# Substitutions in a minibinder against a GxxExxY protein

The surface this binder covers, on a GxxExxY protein from Hyphomicrobiales, centres on a helix near the target's N-terminus, where leucines lie among charged and polar side chains. The end of another helix and nearby loops complete the patch.

Target sequence: MTLRLLHLRGLIETARLDLSTEKATQADIEALFTARLQPGSIIREARLSAADIPDFLVGDVVVEVKIGGSAAEILRQLDRYAQHDRVGSLLLVTNVPMRLPQAIRGKPAAVARLGVSWI

Starting binder, 67 residues: QKYNAGAMSPAQFLALYQALARFYDELMRTGRLAEIDRGEDWDAVMEADFEDFLARNPEAARRRRGR

Predicted structure:
């Protein structure tokens, strides 16, 4: 796991987030990132292409939020994102009980679990 | 990378994250993060600076090894 993935994962997993809808979770994460990260490092709904618009791009890290859904479909979506040269690593933020490989297309990948407290 | 969360316990991961959060706060407060963002070799500079930070904060390094 890269230092940037570890930091972003830790921010999310130690934060209190509204999990009632995916949009509510995304809004809370946007506020969290704005408060804790370098100004200008966050792109909301980053357009990698017409079809590939991750929820966030932080530097070269894709951050994708999934509340529910199929593990197979989520993995296919992350694989599409990983094809873009702008993407250096991937963070899945989810309540789905799934794992990721350590890398997707050679790019480091990690999961931030929603609803977990490490404190 | 030596920060492989798959090899760490939950307690080790949390300790490493807490150290990293303090490091980022220091870099932002001092303006050093903006310098690193403008430069080349972001990952290498960040890793070197974080290792130096850990050397200055040995309690965080000890918790990564467990209790």
């Amino acid at each position: 796991m890269t230092l940037r993935l570890l930091h972003l994962r830790g921010l999310i997993e130690t934060a209190r987030l509204d999990l009632s809808t995916e949009k509510a979770t995304q809004a809370d994460i946007e506020a969290l990132f704005t408060a804790r990260l370098q100004p200008g490092s966050i792109i909301r709904e980053a357009r990698l292409s017409a079809a590939d618009i991750p929820d966030f791009l932080v530097g070269d890290v894709v951050v994708e939020v999934k509340i529910g859904g199929s593990a197979a479909e989520i993995l296919r979506q992350l694989d599409r994102y990983a094809q873009h040269d702008r993407v250096g690593s991937l963070l899945l933020v989810t309540n789905v009980p799934m794992r990721l490989p350590q890398a997707i297309r050679g790019k480091p990948a990690a999961v931030a679990r929603l609803g977990v407290s490490w404190i | 990378q030596k920060y492989n969360a798959g090899a760490m316990s939950p307690a080790q991961f949390l300790a490493l994250y807490q150290a990293l959060a303090r490091f980022y706060d220091e870099l932002m407060r001092t303006g050093r993060l903006a310098e690193i963002d403008r430069g080349e070799d972001w990952d290498a500079v960040m890793e070197a600076d974080f290792e130096d930070f850990l050397a200055r904060n040995p309690e965080a390094a000890r918790r990564r090894r467990g209790r």

All structures and binding effects here are computed predictions, not experimental findings. Each design is built on and compared with the baseline, the best design so far.

## Y3I/F50Q

Is Y3I/F50Q a stronger binder, a weaker one, or unchanged? Far weaker, by prediction. Binder Y3, in the opening loop, and F50, in helix 3, both start against target L3. The variant cannot be placed reliably on the target. Losing two rings around that leucine is a plausible cause, though neither substitution is isolated.

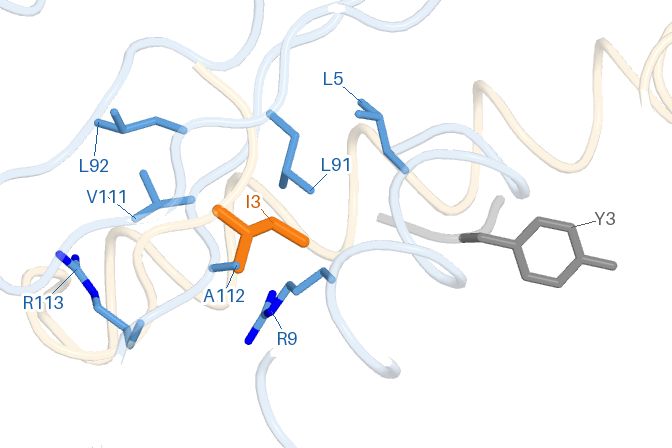
Y3I, laid onto the earlier pose near target L5, R9 and L91, with the old side chain gray, the new one orange and target residues blue. Here and below, any dashes link polar atoms that lie close in one sampled model; some don't hold up in repeat predictions, and the text doesn't count them.

## Q1S/Y24F

Would Q1S/Y24F lose grip on the target? No, its predicted grip tightens. Binder Q1 only grazes target M1, whereas S1 hydrogen-bonds to its backbone. In helix 1, removing the hydroxyl of Y24 extends the ring's contacts from target H7 to L3 and R4 as well. Binder Y17 also gains hydrogen bonds, while A5 and F13 lose some packing. Either substitution could be responsible, and both enter the baseline.

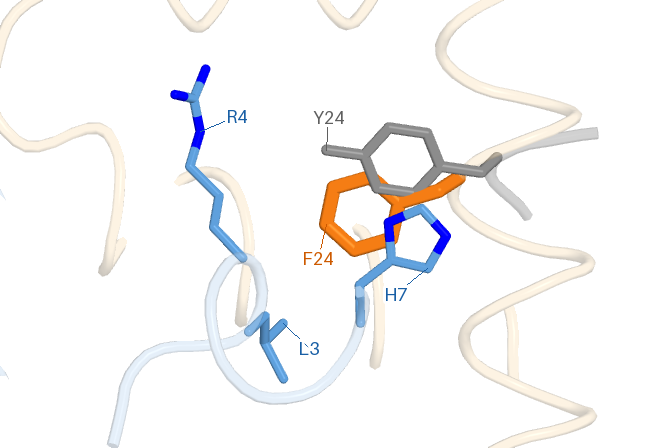
Y24F beside target L3, R4 and H7.

## F13R

Does F13R improve binding? Yes, in the model, and it is carried forward. This helix 1 position rests against target W118 before and after. Arginine can lie along a tryptophan ring while tolerating water better than phenylalanine, which may help. The contacts alone do not explain the gain, since binder P10 and W42 both lose packing.

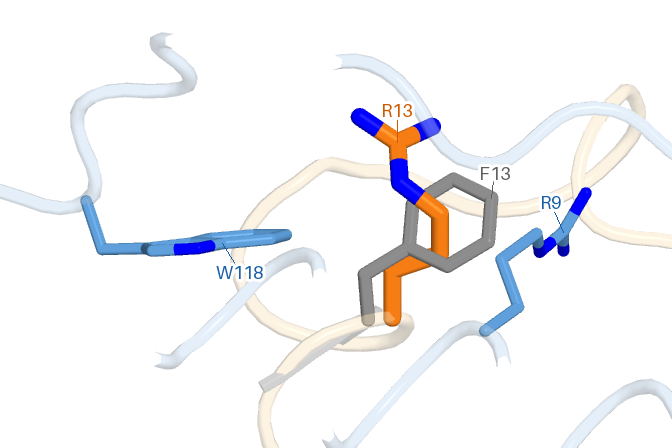
F13R with target R9 and W118.

## P10A/F50I

Would you agree that P10A/F50I binds better than the baseline? The prediction disagrees: it binds far worse. In helix 1, A10 meets target W118 more fully than proline does. I50 still touches target L3, but binder Y3 loses that leucine and M46 loses target R4. A smaller, branched side chain may replace F50 poorly, though removing the proline could also matter.

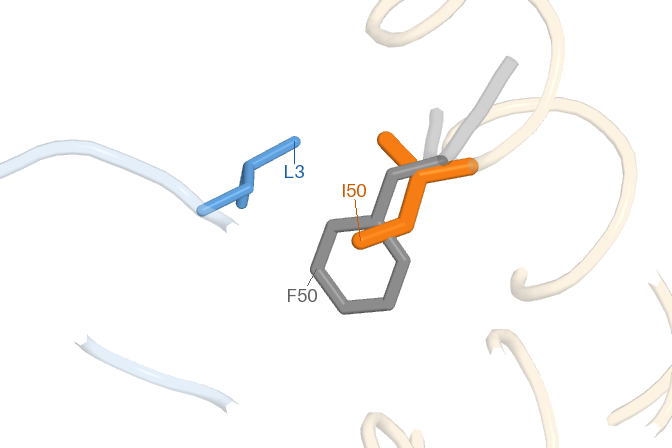
F50I against target L3.

## L20W

What does L20W do to the interaction? It is predicted to loosen it greatly. Binder L20, in helix 1, sits against target L6, and with tryptophan no dependable bound arrangement emerges. Both side chains are hydrophobic, so the likely problem is a double ring in a space suited to leucine.

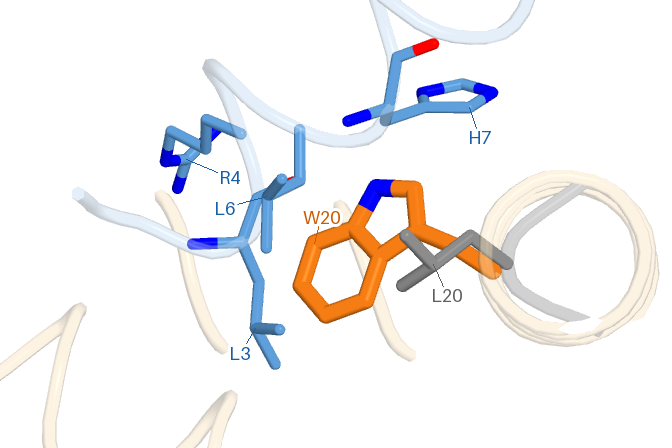
L20W, laid onto the earlier pose, with target L3, R4, L6 and H7.

## M28A/E47T

Is M28A/E47T beneficial, detrimental or neutral? Strongly detrimental to modelled binding. Binder M28, in helix 1, spans target L37 and Q38, but alanine reaches only Q38. In helix 3, E47 lies against target L3, which threonine scarcely reaches. Both substitutions shorten a side chain, so lost reach at either site may explain the cost.

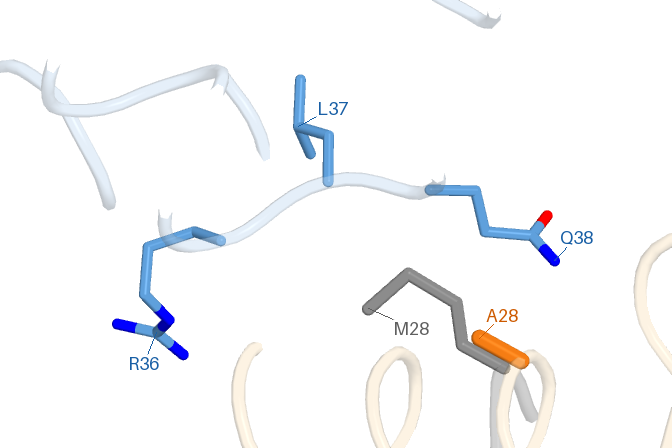
M28A near target R36, L37 and Q38.

## Y17E

Where does Y17E belong: stronger, weaker or unchanged? Much weaker, as computed. Binder Y17, in helix 1, hydrogen-bonds to target R9 and E13 and covers G10, T14 and W118. Glutamate keeps the G10 contact and forms a salt bridge with R9, but brings negative charge near E13. Binder R13 and L14 also lose target W118. One salt bridge apparently cannot repay the repulsion and lost packing.

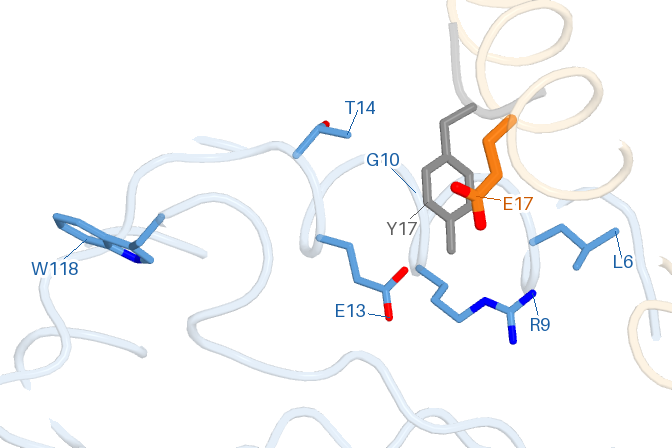
Y17E among target R9, G10, E13, T14 and W118.

## Y3F

Would Y3F loosen the binder's hold? No, the predicted hold stays about the same, and the baseline keeps tyrosine. In the opening loop, Y3 touches target L3 and L6, while phenylalanine keeps only L3. The hydroxyl and the extra contact seem to contribute little.

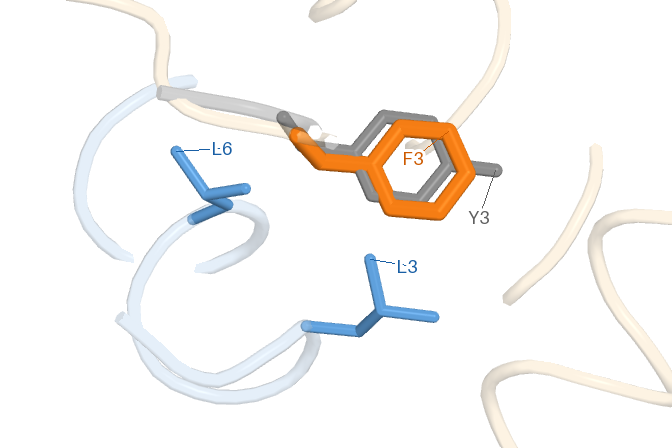
Y3F beside target L3 and L6.

## A5L/Y17F

Does A5L/Y17F improve binding? No, it is predicted to be roughly neutral and is not kept. In the binder's loop, A5 only brushes target R9, whereas leucine settles against L6 and R9. F17 gives up tyrosine's hydrogen bonds and its packing with target E13 and W118, but lies over R9, G10 and T14. Gains and losses may cancel, or both may be small.

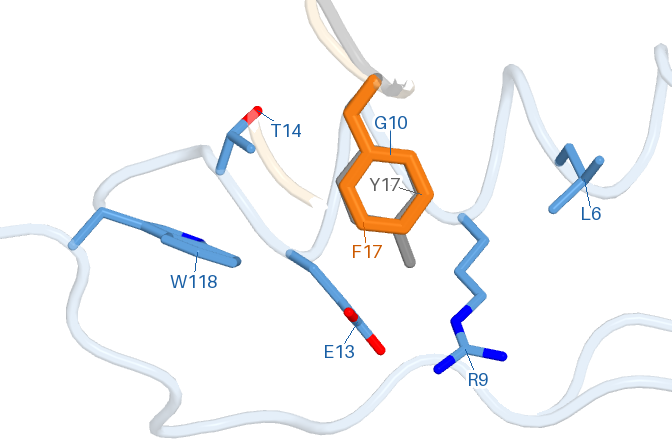
Y17F with target R9, G10, E13, T14 and W118.

## G6D

Suppose someone calls G6D a better binder: do you agree? The prediction does, and D6 joins the baseline. Glycine at this loop position makes no lasting contact, while aspartate forms a salt bridge with target R9. Binder S1 also gains a backbone-to-backbone hydrogen bond with target M1, suggesting that the charge pair helps settle the loop.

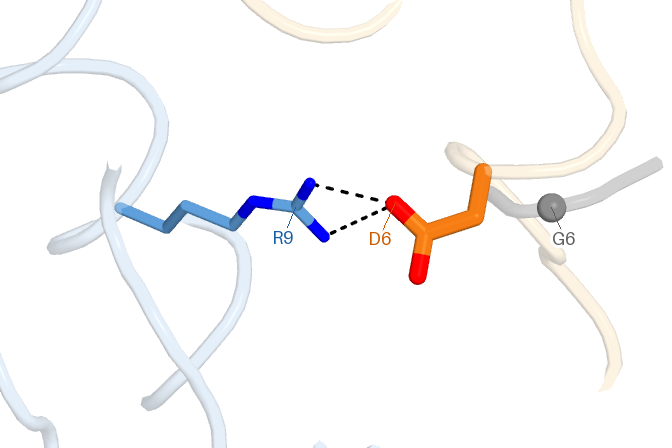
G6D beside target R9.

## F24L

How does F24L affect the interaction? It loosens it in the model. Binder F24 bridges target L3 and H7, whereas leucine keeps only H7. Binder L16 and L20 pick up packing, but M46 loses target R4. The broad ring appears to fill this part of the interface better.

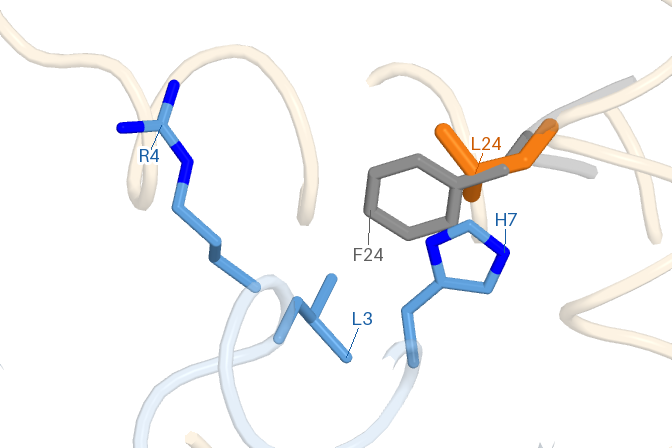
F24L with target L3, R4 and H7.

## D25E/D43L

Which label fits D25E/D43L: beneficial, detrimental or neutral? Neutral for predicted binding, so the baseline stands. In helix 1, either acid at position 25 forms a salt bridge with target R36. In helix 3, leucine touches target T2 just as D43 does. Preserving both contacts probably explains the tolerance.

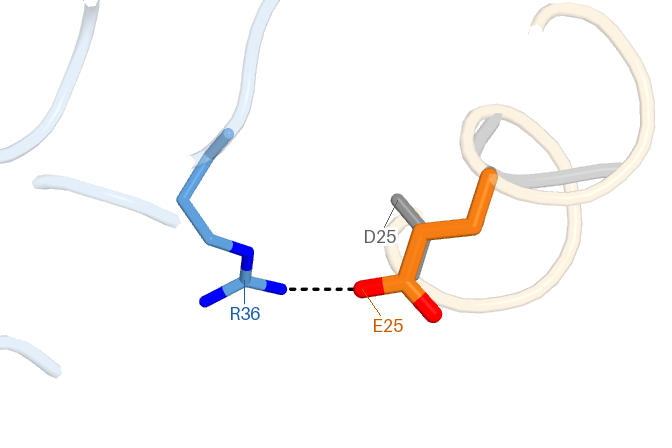
D25E beside target R36.

## A21P

Does A21P make a stronger binder, a weaker one, or neither? A weaker one is predicted. Binder A21 only skims target H7 and R36, while proline contacts target L11. Yet proline lacks the backbone hydrogen that a helix uses for bonding, so it may distort helix 1. Binder S1 also loses its backbone-to-backbone bond with target M1.

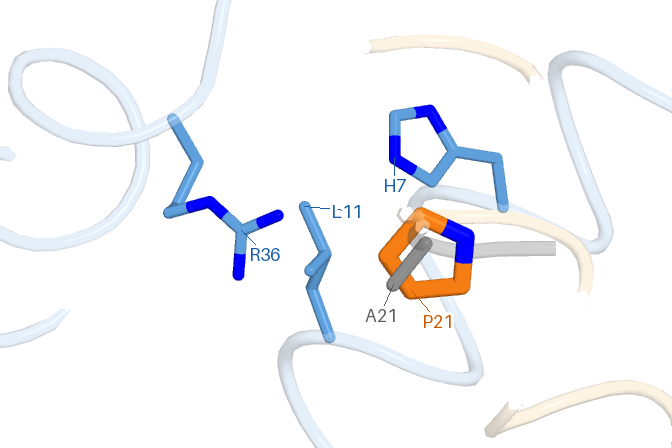
A21P near target H7, L11 and R36.

## Y3F/D6A

If Y3F/D6A were made, would it lose grip? Yes, its grip is expected to loosen. Binder F3 rests against target L3, which Y3 only grazes in this baseline. However, A6 cannot form the salt bridge with target R9, and the backbone pairing of binder S1 with target M1 disappears. Because Y3F alone is neutral on an earlier baseline, D6A is the likelier cause.

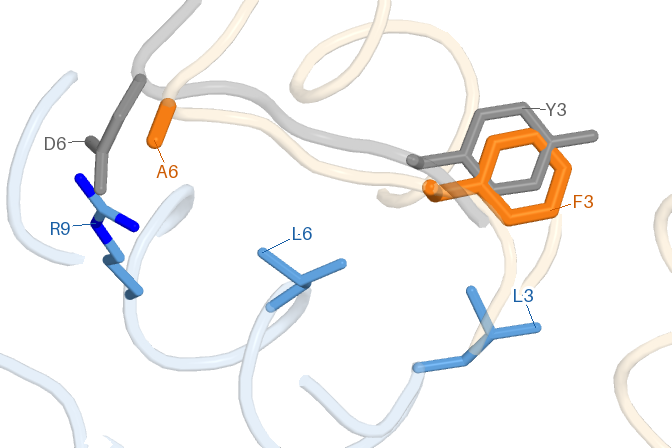
Y3F/D6A with target L3, L6 and R9.

## S1Q/D37E

Is binding improved by S1Q/D37E? No, it is computed to be about equal, and neither substitution is kept. Glutamine gives up serine's hydrogen bonds to target M1, and in helix 2, E37 loses the salt bridge that D37 makes with target R4. Binder D43 pairs with R4 instead, which may compensate. The terminal hydrogen bonds appear dispensable here.

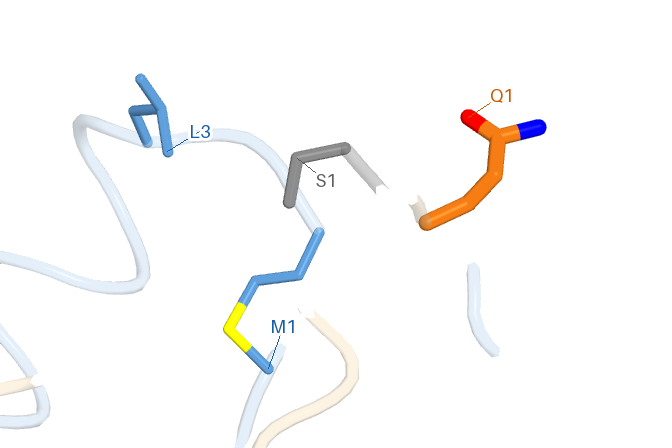
S1Q near target M1 and L3.

## Y17F/W42P

Would you accept the claim that Y17F/W42P beats the baseline? Yes, it is predicted to bind better, and both substitutions are kept. Binder F17 loses the hydroxyl's hydrogen bonds but lies against target R9, G10, E13, T14 and W118. In helix 3, position 42 hardly meets target R4 as either tryptophan or proline, while neighbouring D43 gains a salt bridge to it. Proline may help position that acid, but neither substitution is tested alone.

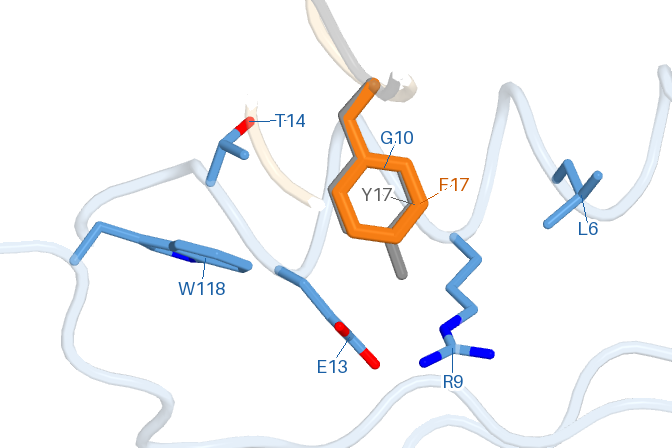
Y17F among target R9, G10, E13, T14 and W118.

## What this target wants from a binder

The best design carries Q1S/G6D/F13R/Y17F/Y24F/W42P. It is predicted to bind far better than the start, with a confidently modelled interface.

Final sequence: SKYNADAMSPAQRLALFQALARFFDELMRTGRLAEIDRGEDPDAVMEADFEDFLARNPEAARRRRGR

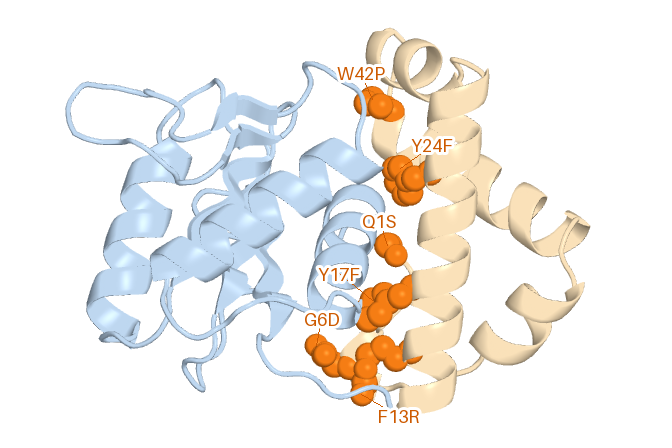
The whole final complex, with the target pale blue, the binder pale orange and side chains that differ from the start as orange spheres.

The predictions favor a closely fitted hydrophobic face along the target's N-terminal helix. On the binder, this means an aromatic ring at 17 over target G10, with the hydroxyl optional, leucine at 20 against target L6, and phenylalanine at 24 across target L3 and H7. Paired substitutions suggest, less firmly, keeping rings at 3 and 50 around target L3 and long side chains at 28 and 47.

Around that face, they favor arginine at 13 beside target W118 and aspartate at 6 opposite target R9. Other binder acids meet target arginines too: position 25 pairs with R36, and 37 and 43 with R4, though these three tolerate some change.

They disfavor extra bulk at 20, an acid at 17, a smaller side chain at 24 and removal of the acid at 6. Proline depends on its setting: it is accommodated at 42 but weakens predicted binding at 21, within the main contact helix.